Reading the binding face of a bacterial NTPase

One arginine on a target helix gives this binding site much of its character: it offers positive charge and a long side chain that neighbouring residues can pack against. The target is an NTPase from Saprospiraceae bacterium, and the sequence shown may be one domain of it. The binder is a small helical protein that lays two helices across the site. Nothing here has been tested at the bench; the structures and the effects on binding are all model predictions.

Target sequence: MSRIIVITGPVQSGKTSILLHIFKDRKDVSGFLCPDVNGLRCFFDLNSKELLEFELPSKGNSLSLISIGKFSFRSDIFAKAKRMISQASDISSSFFIIDEIGKLELRGQGLEPELKIMLHERTSNINTLIVVVRDYLLDDVIKRYSLSDAVVIHIDDKDQILNFC

Starting binder sequence: SEIIEFLRAQMAEYEPIAPILQGEYRAIMAEIDEIEASSGDSPEGQRRIAELEERDEIVDSLADEIFERISRNRRLIRALERQ

Co-folded model of the target and the binder:
């Protein structure tokens, strides 16, 4: 039902930036992007247009944190992203964007299990699912989520990205 | 052109390194998962996970460098082909 597009490339190759440029003012899109703003990872809700701090520069007293290596991330932002994914079947939009699938998801954490259910069922009022994946994780992500039929576009192919969006 | 062939030859030198680095990160993740399943709450388990995470940062950095060099050369080839 939904078409799946995978955007891949190296770290800091502009994957988030090009999607933010295309979609930040659009009304036919849901999902989220995780841009770096002033050296901190942020969470941008594409439907509400809210920008939330996701990575904290130091430990907060009142916030739940998830530590990944030397970095701490807000667990409430992960919970928000999981709710957006689980509720995607209740919305109608041309695009739903997931930035990014990474090692947490490959280990069954982070956006799991909601992400695997969404990508397996593909039964929604959403025309196109866009997922962002670092290039050296691409083969494992395709295998884990059975995405061999997805359109894979490397970030260097900007004309192709624009053509599908 | 000789420049395009040079750039492709450099990419061919990087390509065999990529699967080695992919194998390393997969092994690291698998060991972390095993420790978390059996002894993740113990001080020894947490120390080992921290060591594996440090090694993973090195593997990530190397993988990012290799894939960026491939991407850079691909961009250069495309720019030259447009002339």
């Amino acid at each position: 039902m939904s078409r799946i597009i995978v955007i891949t490339g190296p770290v800091q190759s502009g994957k988030t930036s090009i999607l933010l440029h295309i979609f930040k003012d659009r009304k036919d899109v849901s999902g989220f992007l995780c841009p770096d703003v002033n050296g901190l990872r942020c969470f941008f809700d594409l439907n509400s247009k809210e920008l939330l701090e996701f990575e904290l520069p130091s430990k907060g007293n009142s916030l739940s944190l998830i530590s990944i290596g030397k970095f701490s991330f807000r667990s409430d932002i992960f919970a928000k992203a999981k709710r957006m994914i689980s509720q995607a079947s209740d919305i109608s939009s041309s695009f739903f964007i997931i930035d990014e699938i990474g090692k947490l998801e490959l280990r069954g954490q982070g956006l799991e299990p909601e992400l695997k259910i969404m990508l397996h069922e593909r039964t929604s009022n959403i025309n196109t699912l866009i997922v962002v994946v670092r290039d050296y994780l691409l083969d494992d992500v395709i295998k884990r989520y059975s995405l061999s039929d997805a359109v894979v576009i490397h970030i260097d192919d900007k004309d192709q990205i624009l053509n599908f969006c | 052109s000789e420049i395009i062939e040079f750039l492709r030859a450099q990419m061919a030198e990087y390509e065999p390194i990529a699967p080695i680095l992919q194998g390393e990160y997969r092994a690291i993740m698998a060991e972390i998962d095993e420790i978390e399943a059996s002894s993740g709450d113990s001080p020894e388990g947490q120390r080992r996970i921290a060591e594996l995470e440090e090694r993973d940062e090195i593997v990530d950095s190397l993988a990012d460098e290799i894939f960026e060099r491939i991407s850079r050369n691909r961009r250069l080839i495309r720019a030259l082909e447009r002339q």

That arginine is the target's Arg107. In the starting model, the binder's first helix meets it with Asp33 and Glu36, while Met29 packs alongside. Nearby, the target's Lys103 faces Asp56 and Asp60 from the binder's second helix. The target's Tyr136 and Leu137 offer a greasier patch, touched by the binder's Tyr25, Ala63 and Phe67. At the far end, the target's acidic Asp156 and Asp157 face the binder's Arg75 and Arg78. Each trial below changes the best design so far, called the template.

Problem: Can I order aspartate 33 to asparagine, on the binder's first helix, without worrying about losing binding?

Solution: Yes, binding should hold steady, though with no gain the template stays as it is. Asp33 forms a salt bridge with the target's Arg107. Asn33 has no charge to offer, but it still packs against that arginine. The remaining contact, along with nearby Glu36, may be enough to cover the loss.

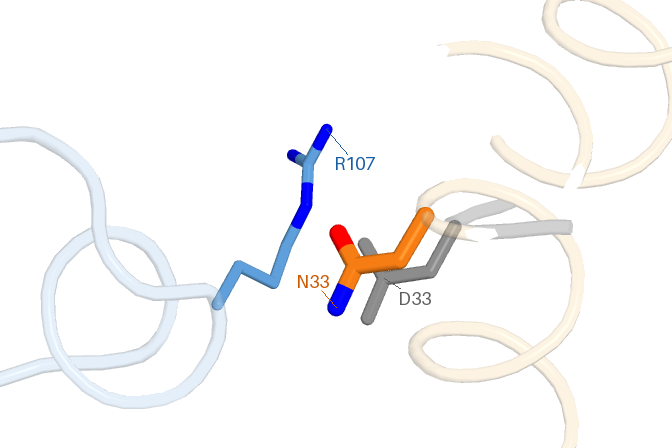
Aspartate 33 to asparagine beside the target's Arg107, with the old side chain in gray, the new one in orange and the target in blue. Each close-up shows one of several predicted models, with close polar atoms joined by dashes; the description keeps to bonds found in a majority of the models.

Problem: Answer with up, down, or flat: how does the glutamate 57 to glutamine variant, on the second helix, affect binding?

Solution: Down, and by a large margin in the prediction, so the template stays. Glu57 only grazes the target's Lys70, and the model finds no dependable placement for the glutamine variant. The edit removes a negative charge near a lysine, but so light a contact does not explain so large a loss.

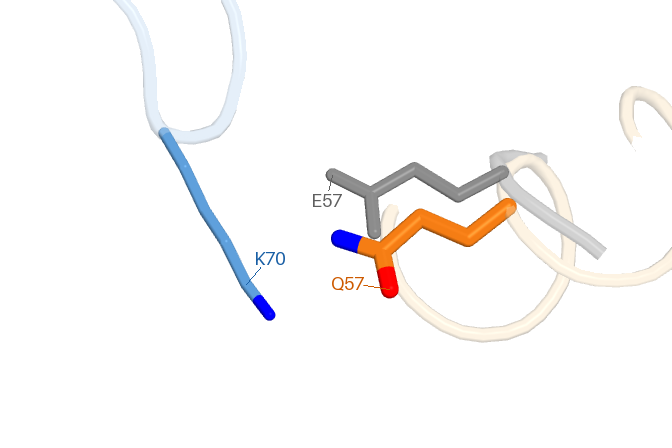
Glutamate 57 to glutamine near the target's Lys70, with the variant laid onto the earlier design's pose.

Problem: Does glutamate 36 to arginine, on the first helix, reduce binding to the target?

Solution: Yes, it is predicted to reduce it sharply, and the template is kept. Glu36 forms a salt bridge with the target's Arg107. The edit puts a positive charge where a negative one was, and the variant no longer settles into a reliable modelled pose. Repulsion between the two arginines is the likely reason.

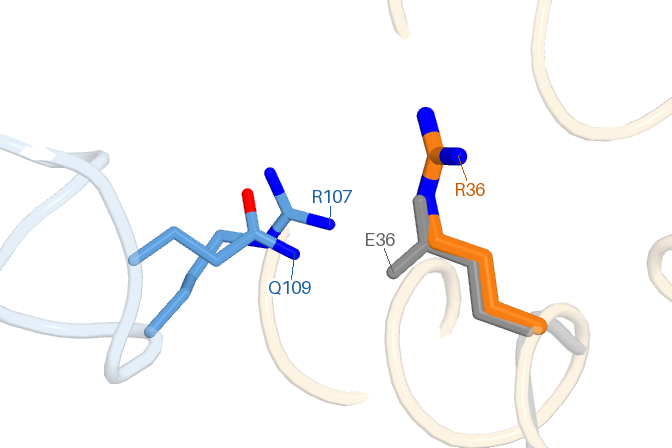
Glutamate 36 to arginine near the target's Arg107 and Gln109, with the variant laid onto the earlier design's pose.

Problem: Does aspartate 64 to tryptophan, on the second helix, sacrifice binding strength?

Solution: Yes, much of the predicted strength is sacrificed, and the template does not change. Asp64 pairs with the target's Arg134 and packs against its Val11. Tryptophan is far larger and carries no charge, so it cannot replace that salt bridge. This probably contributes to the model's failure to place the variant with any certainty.

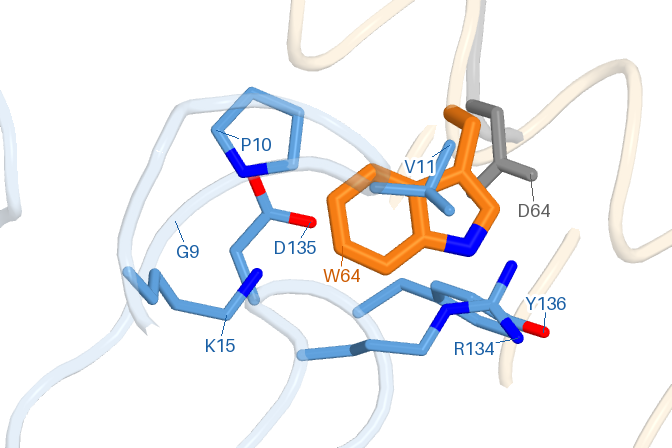
Aspartate 64 to tryptophan among target residues including Val11, Arg134 and Tyr136, with the variant laid onto the earlier design's pose.

Problem: Can I order tyrosine 25 to proline on the first helix, together with glutamate 53 to aspartate on the second, without worrying about losing binding?

Solution: No, binding likely drops a long way, and the template stands. Tyr25 packs on the target's Lys103, Tyr136 and Leu137 and hydrogen-bonds to its Asp140, whereas Glu53 makes only slight contact with Gly69. The pair has no trustworthy modelled pose. Proline tends to disrupt helices, which makes it a plausible culprit, but the trial does not separate the two edits.

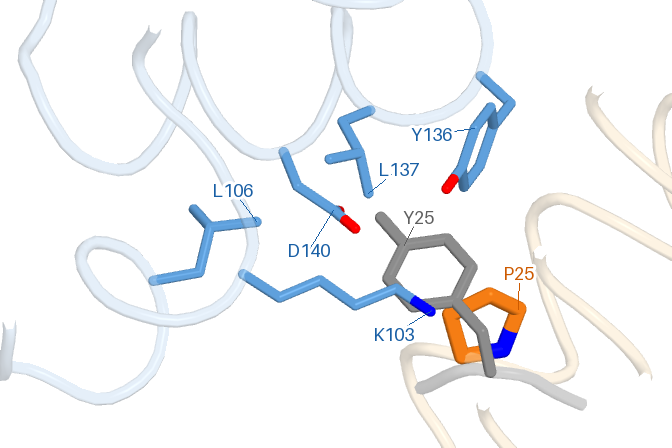
Tyrosine 25 to proline near the target's Lys103, Leu106, Tyr136, Leu137 and Asp140.

Problem: Answer with up, down, or flat: how does the variant with aspartate 60 to glutamate and arginine 74 to lysine, both on the second helix, affect binding?

Solution: Down, and heavily, according to the prediction; the template is unchanged. Asp60 forms a salt bridge with the target's Lys103, and Arg74 lightly touches its His154. Both edits preserve charge, yet the variant has no well-defined pose. Charge alone therefore does not account for the loss, and neither edit can be singled out.

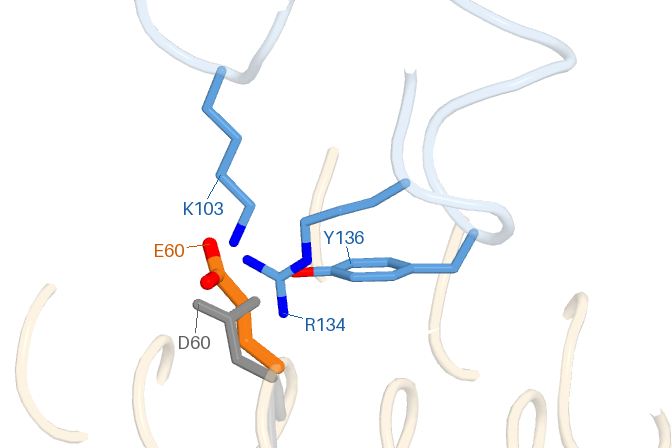
Aspartate 60 to glutamate near the target's Lys103, Arg134 and Tyr136, with the variant laid onto the earlier design's pose.

Problem: Does changing tyrosine 25 to methionine on the first helix and aspartate 64 to serine on the second reduce binding to the target?

Solution: Yes, it is predicted to reduce it greatly, so the template remains. The first edit removes a tyrosine that packs on the target's Lys103, Tyr136 and Leu137 and hydrogen-bonds to Asp140. The second removes the acid paired with the target's Arg134. The model cannot position the double variant convincingly. Losing the charge at position 64 may matter, but the edits are not tested apart.

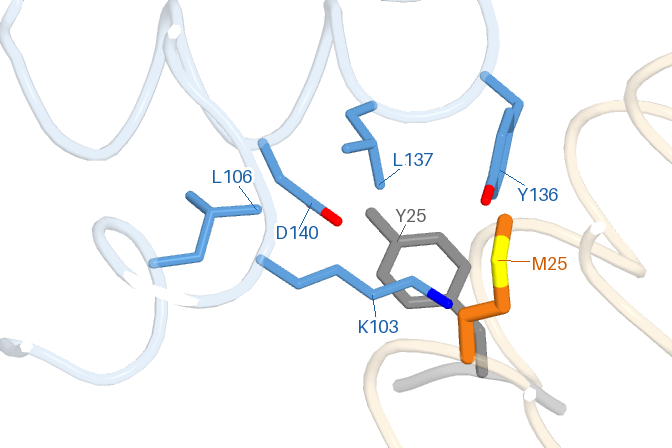
Tyrosine 25 to methionine near the target's Lys103, Leu106, Tyr136, Leu137 and Asp140, with the variant laid onto the earlier design's pose.

Problem: Does glutamate 68 to arginine, on the second helix, sacrifice binding strength?

Solution: No, strength is predicted to improve, and this variant becomes the new template. Glu68 brushes the target's Pro10; Arg68 touches Pro10 and Val11, still only lightly. Meanwhile, the binder's Tyr25 loses its packing on the target's Lys103. These small shifts do not really explain the gain.

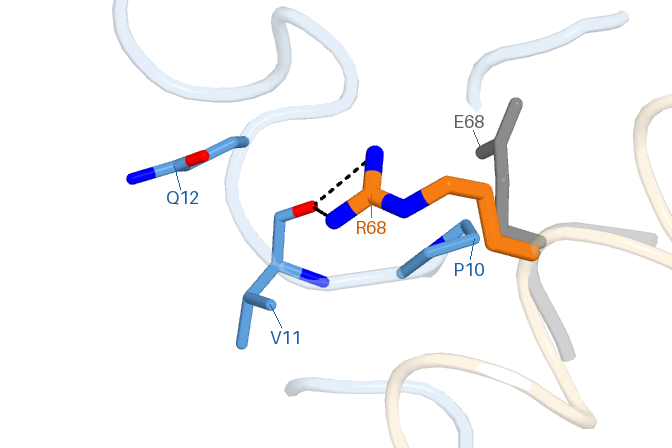
Glutamate 68 to arginine near the target's Pro10, Val11 and Gln12.

Problem: Can I order arginine 74 to histidine, on the second helix, without worrying about losing binding?

Solution: No, binding likely falls steeply, and the template carrying Arg68 is retained. Arg74 has a faint contact with the target's His154, and His74 has no lasting contact at all. Tyr25 regains its packing on the target's Lys103, but that does not rescue the prediction. The lost contact is too slight to explain a drop of this size.

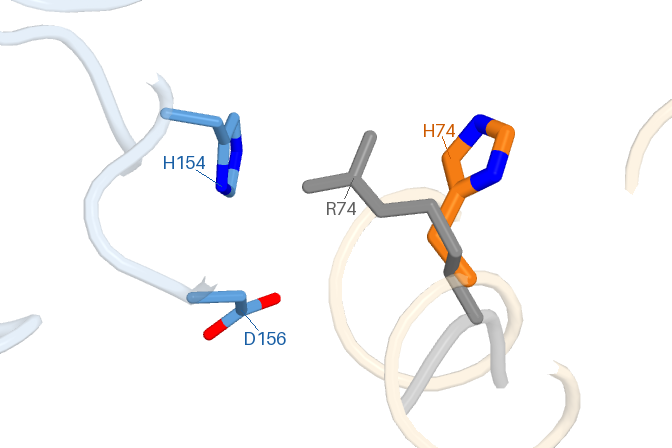
Arginine 74 to histidine near the target's His154 and Asp156.

Problem: Answer with up, down, or flat: how does the glutamate 57 to arginine variant, on the second helix, affect binding?

Solution: Flat, by the model's estimate, so the template does not move. In this template Glu57 forms a salt bridge with the target's Lys70, and the edit places a like charge close to that lysine instead. The steady result suggests the salt bridge adds little here. It also sits awkwardly beside the large loss predicted for glutamine in the earlier template, so charge alone does not explain this position.

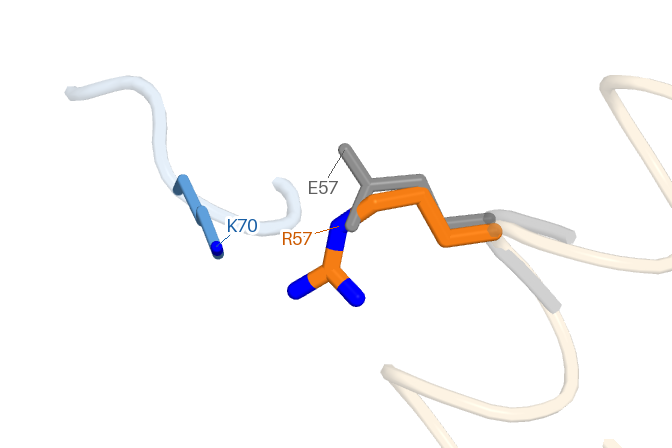
Glutamate 57 to arginine near the target's Lys70.

Problem: Does phenylalanine 67 to asparagine, on the second helix, reduce binding to the target?

Solution: Yes, it is expected to reduce it severely, and the template holds its place. Phe67 packs on the target's Asp135 and Tyr136. Asn67 keeps Asp135, adds a hydrogen bond to it and reaches Pro10, but loses Tyr136. Elsewhere, Arg26 stops packing on the target's Asp140, while Tyr25 and Glu57 pick up packing on Lys103 and Lys70. The likeliest reason is the loss of a large aromatic surface against Tyr136, which a small polar side chain cannot replace.

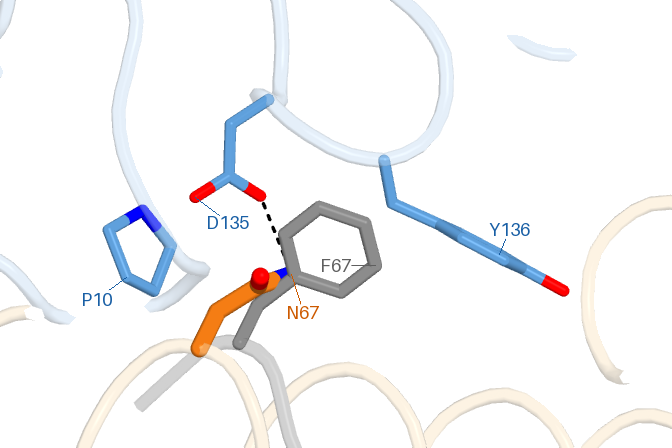
Phenylalanine 67 to asparagine near the target's Pro10, Asp135 and Tyr136.

Problem: Does arginine 78 to lysine, on the second helix, sacrifice binding strength?

Solution: No, strength is preserved in the prediction, and the template stays in place. Arg78 forms a salt bridge with the target's Asp157, and Lys78 forms one too. Keeping the positive charge probably explains the level result, even though the binder's Asp64 loses its packing on the target's Val11.

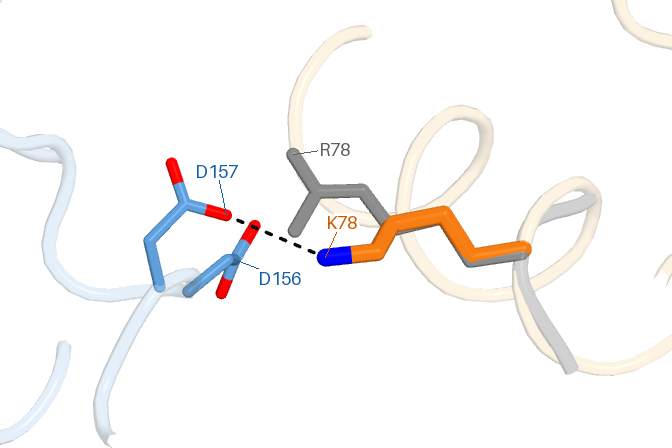
Arginine 78 to lysine near the target's Asp156 and Asp157.

Problem: Can I order methionine 11 to lysine together with tyrosine 25 to methionine, both on the first helix, without worrying about losing binding?

Solution: Yes, binding should improve, and the double variant becomes the template. Position 11 has no stable target contact before or after. At position 25, methionine gives up tyrosine's hydrogen bond to the target's Asp140, keeps the packing on Tyr136 and Leu137, and adds Lys103. A flexible, greasy side chain may suit that patch, but the gain belongs to the pair. Asp64 also loses its packing on the target's Val11.

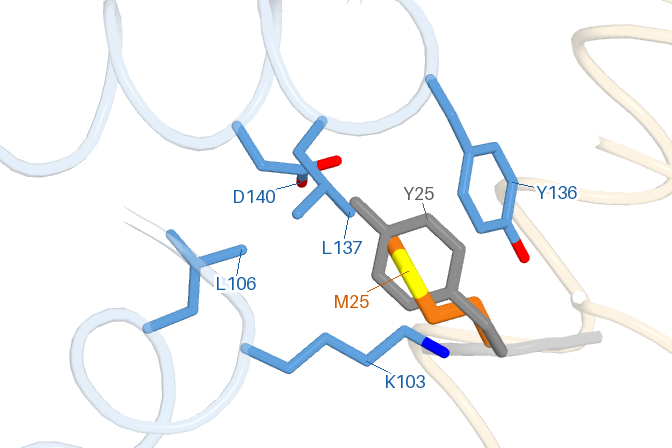
Tyrosine 25 to methionine near the target's Lys103, Leu106, Tyr136, Leu137 and Asp140.

Problem: Answer with up, down, or flat: how does the variant with glutamine 22 to isoleucine on the first helix and serine 71 to tyrosine on the second affect binding?

Solution: Down, with a large predicted loss, so the template survives. Gln22 packs on the target's Tyr136 and hydrogen-bonds to its backbone; Ile22 merely skims Tyr136 and Asp140. Ser71 packs on the target's Pro10 and hydrogen-bonds to Asp156, while Tyr71 only packs on Asp156. Asp60 also loses its links to the target's Arg134, and Arg26 its packing on Asp140. New contacts from Asp60 to Tyr136 and from Asp64 to the backbone of Val11 do not make up for this. Lost polar contacts are a reasonable explanation, with the blame unassigned between the edits.

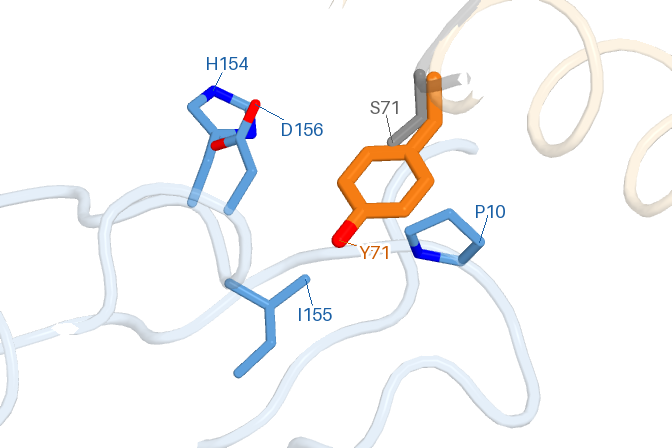
Serine 71 to tyrosine near the target's Pro10, His154, Ile155 and Asp156.

Problem: Does isoleucine 32 to methionine, on the first helix, reduce binding to the target?

Solution: No, it is predicted to increase it, and the variant becomes the template. Both side chains pack on the target's Arg107, so the contacts do not show where the gain comes from. Methionine's longer, more flexible chain may fit better along the arginine, but that is only a guess.

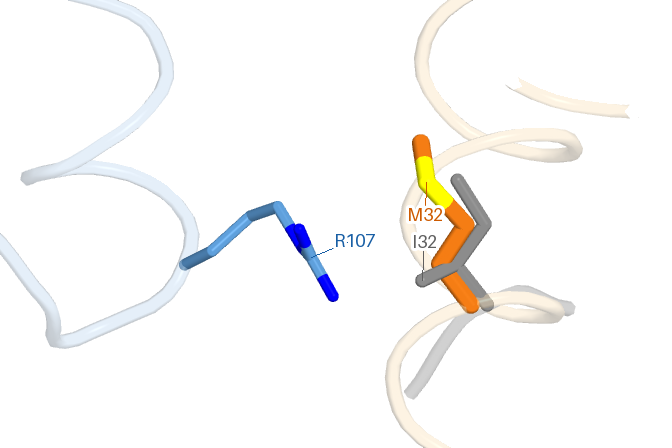
Isoleucine 32 to methionine near the target's Arg107.

This last template is the best design overall. It carries lysine 11, methionine 25, methionine 32 and arginine 68, and is predicted to bind far better than the start, with a confidently modelled interface. In it, Arg68 packs on the target's Pro10 and hydrogen-bonds to the backbone of Val11.

Final binder sequence: SEIIEFLRAQKAEYEPIAPILQGEMRAIMAEMDEIEASSGDSPEGQRRIAELEERDEIVDSLADEIFRRISRNRRLIRALERQ

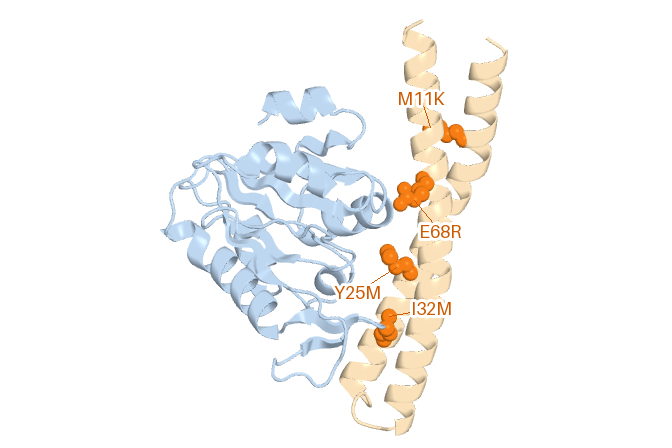
The whole final complex, with the target in pale blue, the binder in pale orange and the side chains that differ from the start as orange spheres.

What does this target want from a binder? The predictions favor acids facing its basic residues. Glu36 suits Arg107, and arginine there is strongly disfavored; at 33, asparagine serves about as well as aspartate. Asp64 looks worth keeping opposite Arg134, since tryptophan fares badly alone and serine fares badly in a pair. Asp56 and Asp60 both meet Lys103, though 56 is never varied and 60 changes only alongside another edit.

Around Tyr136, the predictions favor a large aromatic at 67 over a small polar residue. Methionine at 25 works in the final design, but its own contribution is unproven, and proline there is a poor bet. Methionine at 32 is preferred to isoleucine beside Arg107.

Near Asp156 and Asp157, positive charge fits: arginine or lysine serves at 78, and Arg75 is untested but well placed. Arginine beats histidine at 74 and glutamate at 68, for reasons the contacts leave unclear. Gln22 and Ser71 are best left alone, since replacing both together is costly. Position 57 gives mixed signals and supports no firm rule.